User: The target is an MCM winged-helix domain-containing protein from a Thermoproteota archaeon, possibly just one domain of it.
Target: MAGKYISEAERRAKELEFLKEMEEDRKGPVPKVEFIQEIARLLGVKEEIVEKDLRVLREEGHIYEPRPGHISSVR
Starting nanobody: QVQLVESGGGLVQSGDSLRLSCTASGRPISSFSVGWYRQAPGKRRELVADISKGGLTIYADSVKGRFTISRDNTKDTVYLQMNSLKPEDTAVYYCNARDYSIPTEYWGKGTQVTVSS

Structure prediction before any mutation:
Amino acid sequence: MAGKYISEAERRAKELEFLKEMEEDRKGPVPKVEFIQEIARLLGVKEEIVEKDLRVLREEGHIYEPRPGHISSVR
Amino acid sequence: QVQLVESGGGLVQSGDSLRLSCTASGRPISSFSVGWYRQAPGKRRELVADISKGGLTIYADSVKGRFTISRDNTKDTVYLQMNSLKPEDTAVYYCNARDYSIPTEYWGKGTQVTVSS
Repeated sequence: MAGKYISEAERRAKELEFLKEMEEDRKGPVPKVEFIQEIARLLGVKEEIVEKDLRVLREEGHIYEPRPGHISSVR
Repeated sequence: QVQLVESGGGLVQSGDSLRLSCTASGRPISSFSVGWYRQAPGKRRELVADISKGGLTIYADSVKGRFTISRDNTKDTVYLQMNSLKPEDTAVYYCNARDYSIPTEYWGKGTQVTVSS
């Protein structure tokens, strides 16, 4: 187990960290499609996995949509 | 005109270490998130490691604990320290740089790493 697997929770934590950096770069909310595509590429997972992760992060109160098609982290 | 130049590749034996460098010109490396990708013959290009402008790192599972990505913005260079090399690490290694504020992406031409048993 150690060093071989990243849990879904660890994956989502990395996704949230990356969102915060992309927000900082853009100085604002991040387009959701762009985020999903980039994170799927970086993590080597299917886009649908990233979409499900975002649903969990939203349900857990870590992100929200300040406007259609865009996501931001909750402070 | 942004250019990325990889260096440090070569032929080594299993268990050896190598350090790859990716040096940027045209724009400072500090403007970019930078990743190392590799491609073995007949396989698709895969992410090895990525480092953001702020220092956030991502590693492929296959290299965790063996490879370390780092950046030195004063030298316009990103490094990949590769320890405990295995024949499976044999590939052409490419540097990739991305600027999310004005979506642009750049690739280097690659450097060959060959690990013999």
Where is the site?

Advisor: Mostly on helices, where the target's F18, M22, L42 and L43 offer hydrophobic surface among charged K14, E17, E21, D25, E38 and R41. Numbering is sequential along each chain, not an antibody scheme. Every structure and binding effect here is computed, not measured.

User: The binder's L56 in CDR2 packs against the target's E17 and F18. In CDR3, Y100 touches F18 and M22 and hydrogen-bonds to E38, while E105 pairs with R41. Will the target be bound less tightly after L56Y, Y100R and E105F?

Advisor: Yes, less tightly, by prediction, and no reliable pose emerges. Losing polar partners for E38 and R41 may matter, but the three effects can't be separated.

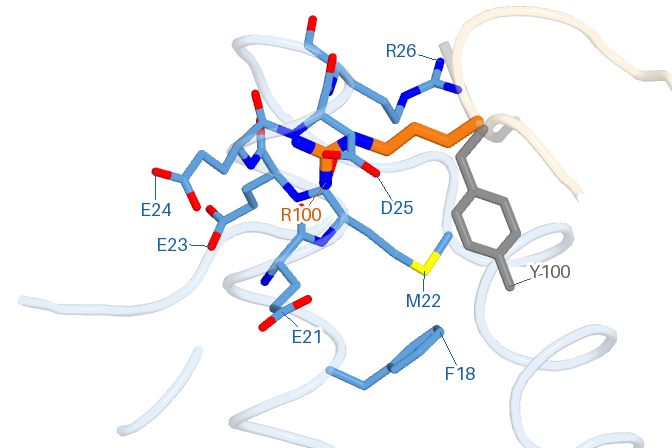
Y100R overlaid on the earlier pose near F18, M22 and D25, with the old side chain gray, the new one orange and target residues blue. Here and below, any dashes link polar atoms that lie close in one sampled model; only those that persist from model to model count as bonds in the text.

User: Suppose D50I were introduced in CDR2, where the aspartate lies against the target's L42. What would happen to binding?

Advisor: It would probably weaken, and the pose becomes uncertain. Isoleucine seems a natural partner for leucine, so that contact doesn't explain the loss.

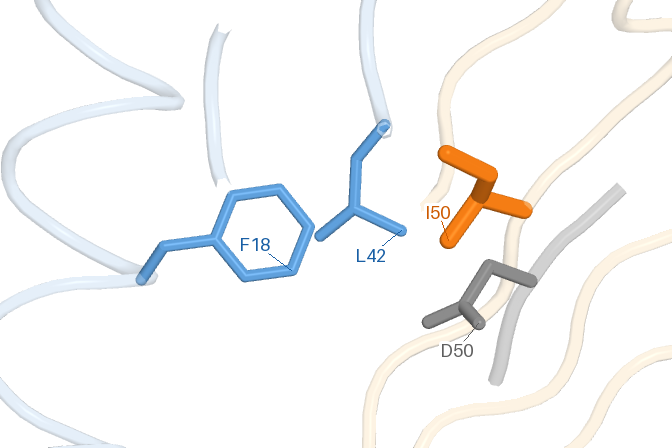
D50I beside the target's F18 and L42.

User: K53 in CDR2 forms a salt bridge with the target's D25. Does K53D improve recognition?

Advisor: No, predicted recognition worsens, with no dependable placement. Aspartate likely turns attraction to this acidic patch into repulsion.

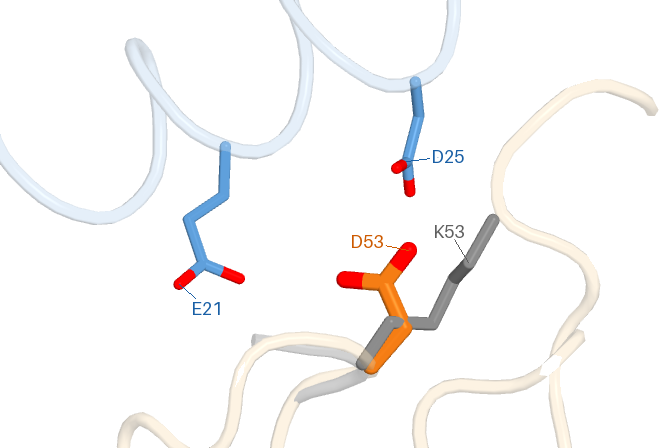
K53D superimposed on the earlier pose, by the target's E21 and D25.

User: R98 in CDR3 pairs with the target's E38 but sits near the like-charged R41. Would you keep or drop R98L?

Advisor: Drop it; modelled binding suffers and the docking is unclear. The salt bridge apparently outweighs any repulsion.

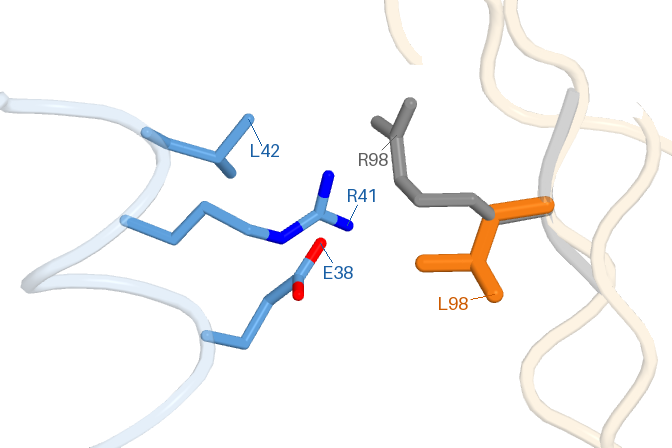
R98L laid onto the earlier pose, near the target's E38, R41 and L42.

User: In CDR2, S52 hydrogen-bonds to the target's E21, and I58 rests on L42 and L43. Will binding be looser after S52N and I58M, plus Y100H at the tyrosine touching F18, M22 and E38?

Advisor: Yes, looser binding is predicted, without a trustworthy pose. Histidine may cover less hydrophobic surface, but no single mutation can be blamed.

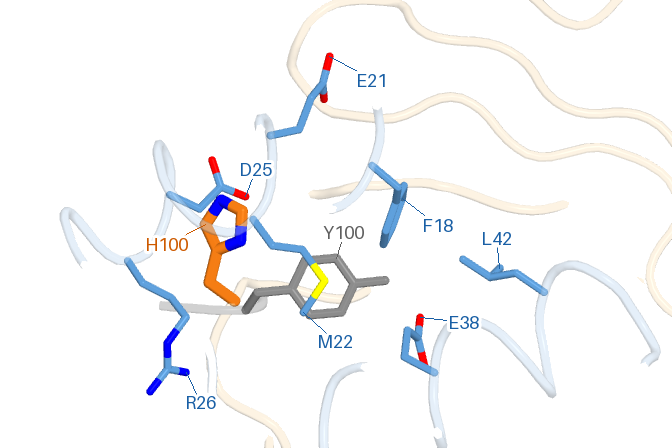
Y100H overlaid on the earlier pose, near the target's F18, M22 and E38.

User: G54 in CDR2 only grazes the target's E21. What would G54N do?

Advisor: Probably little at all. The pose is uncertain, so no new contact can be claimed. The starting nanobody remains the working design.

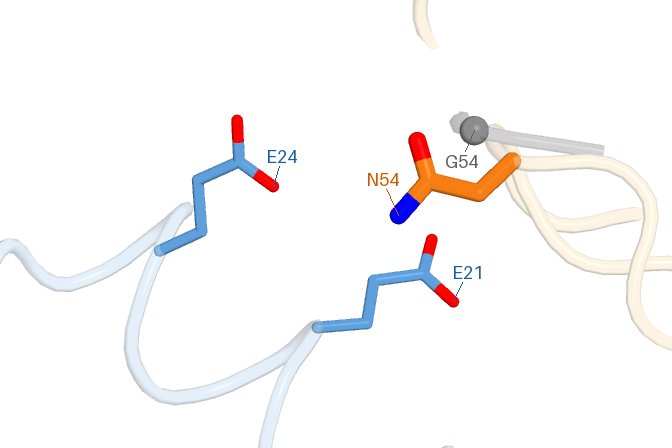
G54N near the target's E21 and E24.

User: Does I58V, shortening the side chain against the target's L42 and L43, improve recognition?

Advisor: Yes, predicted recognition improves, making this the working design. V58 meets F18 instead, and the binder's framework D61 reaches the target's M1. The smaller side chain may let the surfaces settle together differently.

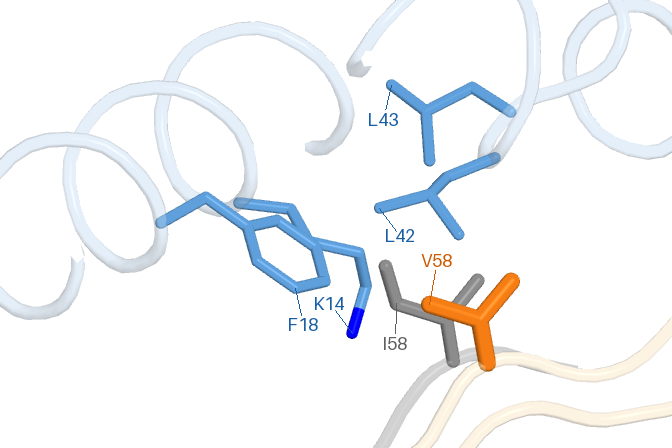
I58V among the target's K14, F18, L42 and L43.

User: Would you keep or drop R98G, which removes the arginine paired with the target's E38?

Advisor: Drop it; predicted binding suffers badly, and no clear pose remains. Like leucine, glycine cannot make the salt bridge, and it may also loosen CDR3.

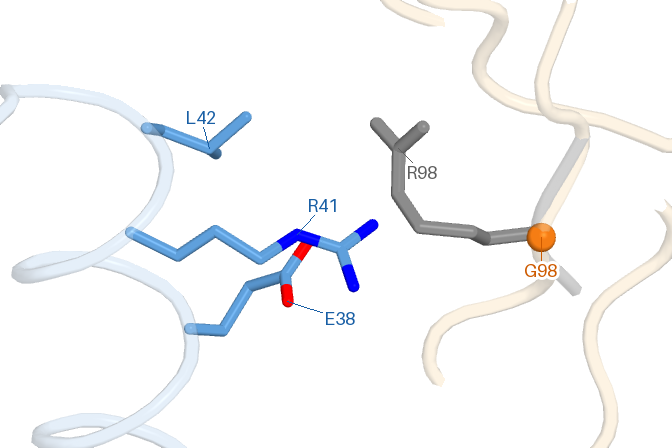
R98G superimposed on the earlier pose, by the target's E38, R41 and L42.

User: L56 lies on the target's E17 and F18. Will the target be held less tightly after L56I?

Advisor: No, more tightly in the prediction, so I56 joins the working design. It keeps both contacts and adds E21, though the binder's D61 leaves M1. Branching nearer the backbone probably fits this helix better.

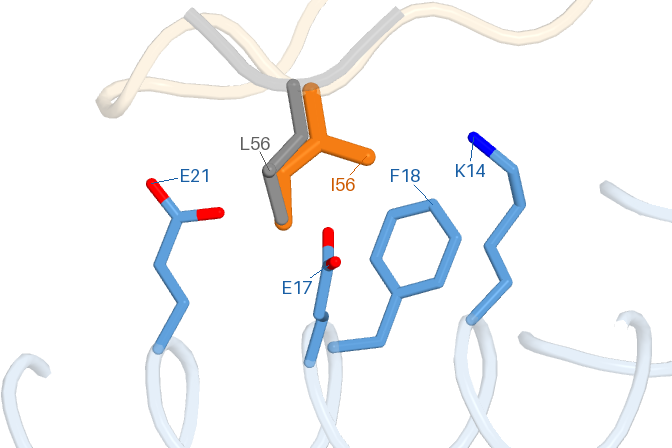
L56I facing the target's K14, E17, F18 and E21.

User: T57 in CDR2 hydrogen-bonds through its backbone to the target's K14. Suppose T57I were introduced?

Advisor: Binding would likely improve, and the mutation carries forward. I57 only brushes K14. Elsewhere in the binder, framework Y37 gains packing against R41, while K53 loses packing against D25. These shifts don't clearly explain the gain.

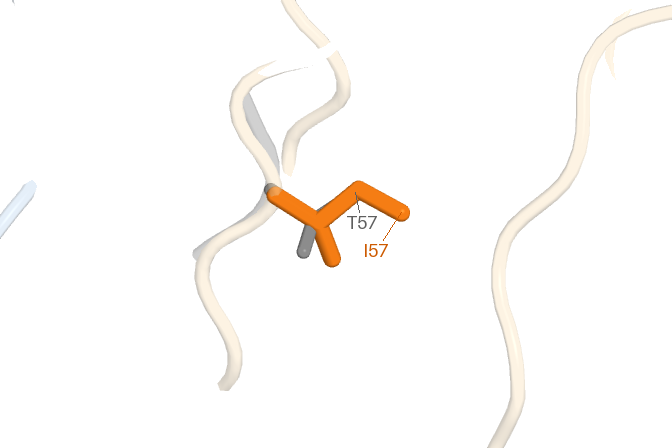
T57I, with no target residue near enough to draw.

User: The backbone of G54 now hydrogen-bonds to the target's E21. Does G54L improve recognition?

Advisor: No, computed recognition worsens. Leucine keeps that bond and adds packing against E21, so the contacts don't account for it.

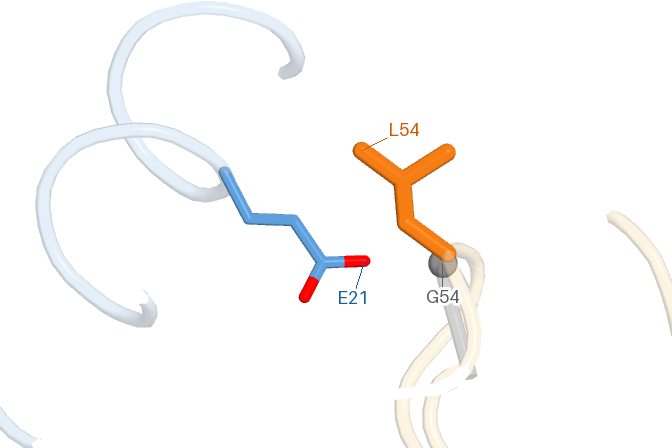
G54L beside the target's E21.

User: Y100 now touches the target's M22 and hydrogen-bonds to E38. Keep or drop Y100V?

Advisor: Drop it; predicted binding falls sharply. Valine still touches E38 but loses the hydrogen bond and M22. The binder's N96 gains a hydrogen bond to R41, while Y37 loses its packing there and K53 its backbone bond to E21. Tyrosine's reach and hydroxyl both seem valuable.

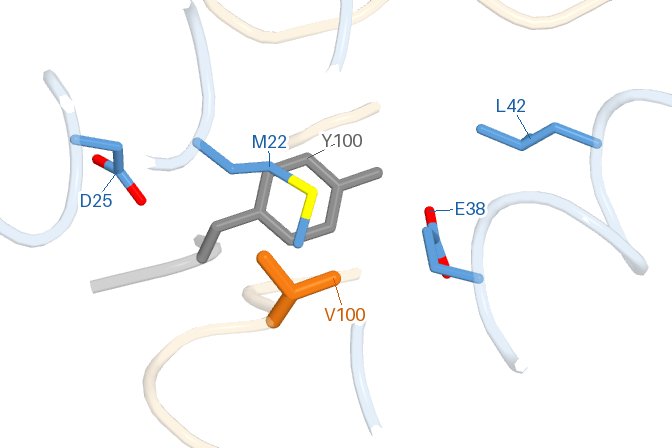
Y100V near the target's M22, D25, E38 and L42.

User: K53 pairs with the target's D25, and its backbone bonds to E21. Will binding be less tight after K53R?

Advisor: No, it is predicted to be about equally tight. Arginine makes the same contacts, presumably because it keeps the charge. The working design retains lysine.

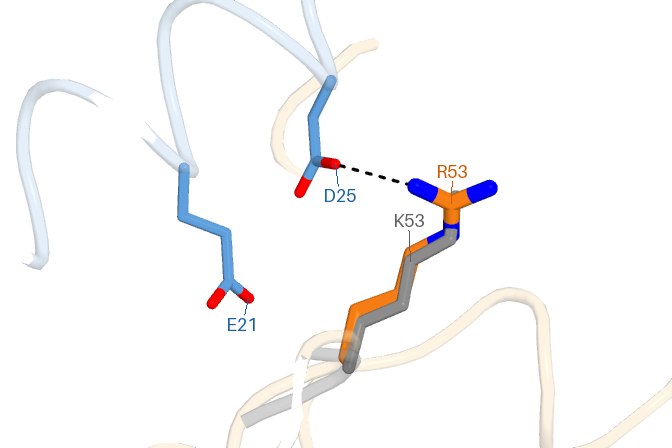
K53R by the target's E21 and D25.

User: S33 in CDR1 skims the target's E21, K53 engages E21 and D25, and G54's backbone bonds to E21. Suppose S33A, K53R and G54L were introduced together?

Advisor: Binding would likely improve, and all three enter the working design. A33 has no stable target contact, R53 preserves lysine's interactions, and L54 keeps the backbone bond while packing on E21. Neither K53R nor G54L helps alone, so the gain may come from S33A or from the combination.

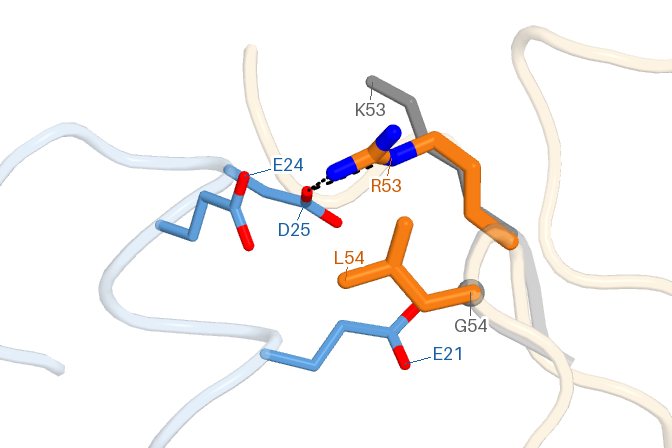
K53R and G54L near the target's E21, E24 and D25.

User: E105 forms a salt bridge with the target's R41. Does E105R improve recognition?

Advisor: No, modelled recognition worsens. R105 pairs with E38 but brings positive charge close to R41. The binder's R53 gains a bridge to E24, while I56 loses E21. Trading attraction to R41 for repulsion probably outweighs the new bridges.

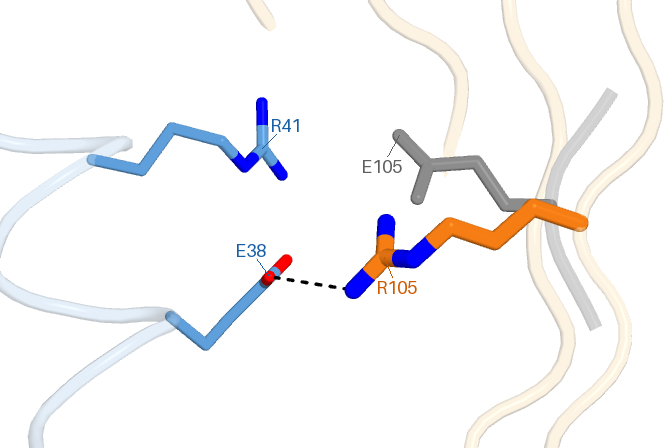
E105R near the target's E38 and R41.

User: R53 bridges to the target's D25 and bonds through its backbone to E21. Keep or drop R53S?

Advisor: Drop it; expected binding is far weaker, with no convincing pose. Serine is short and neutral, which, together with the aspartate result, suggests this position needs positive charge.

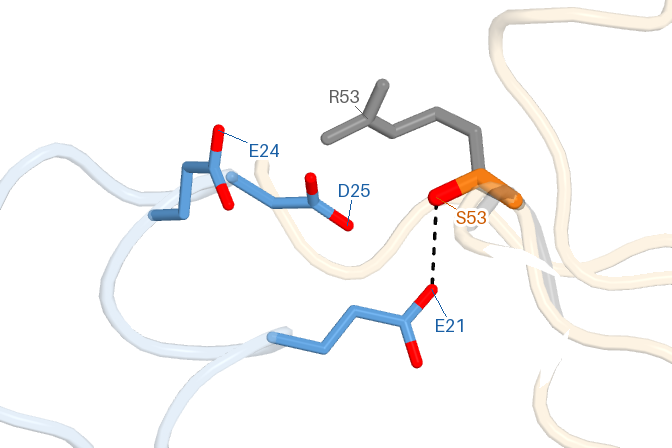
R53S laid onto the earlier pose, by the target's E21, E24 and D25.

User: Will the target be bound less tightly after R53K, at that same contact with E21 and D25?

Advisor: Yes, less tightly, by prediction. Lysine keeps both interactions and packs on D25, but the binder's I56 loses E21. Arginine's advantage appears to depend on having A33, L54 or both, since the two residues perform alike without them.

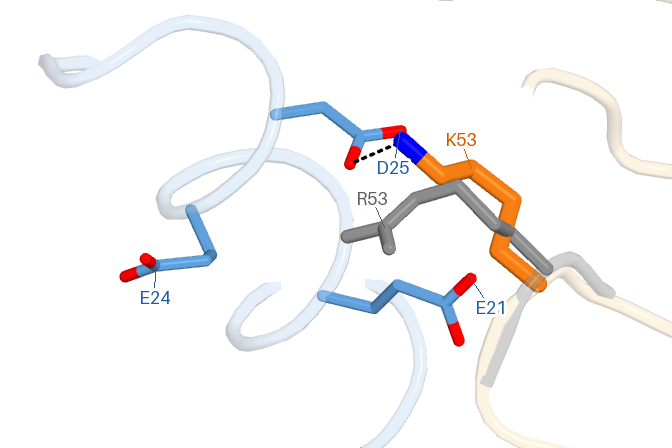
R53K near the target's E21, E24 and D25.

User: Which design is best overall?

Advisor: The one carrying S33A, K53R, G54L, L56I, T57I and I58V. Its predicted binding is far better than the starting nanobody's, and its interface is modelled with confidence.
Final sequence: QVQLVESGGGLVQSGDSLRLSCTASGRPISSFAVGWYRQAPGKRRELVADISRLGIIVYADSVKGRFTISRDNTKDTVYLQMNSLKPEDTAVYYCNARDYSIPTEYWGKGTQVTVSS

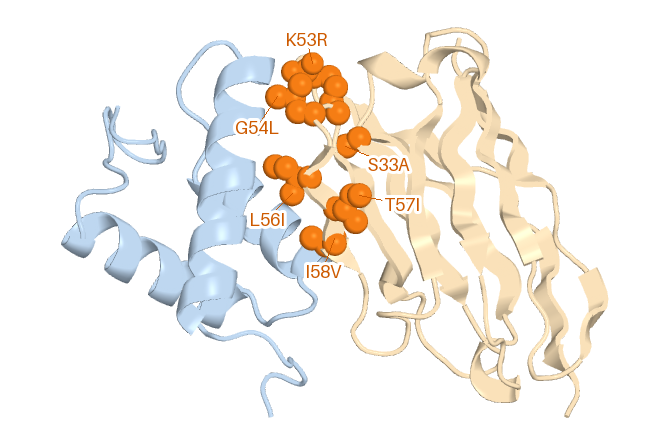
The final complex, with the target pale blue, the binder pale orange and the changed side chains as orange spheres.

User: What does this target want from a binder?

Advisor: The predictions favor matched charges around a hydrophobic patch. The binder needs a long positive side chain at 53 for the target's D25, preferably arginine alongside A33 and L54. It also wants R98 for E38, E105 for R41, and tyrosine at 100 to span M22 and E38.

In CDR2, the predictions favor branched hydrophobic residues: I56 and V58 against the target's F18, and I57, whose backbone bonds to K14 in the final model. The binder's S52 and the backbones of 53 and 54 hold E21, while L47 and D50 cover L42, and Y37 meets R41.

They argue against reversing the charge at 53 or 105, removing it at 53 or 98, shrinking Y100 to valine, putting isoleucine at 50, or adding L54 on its own.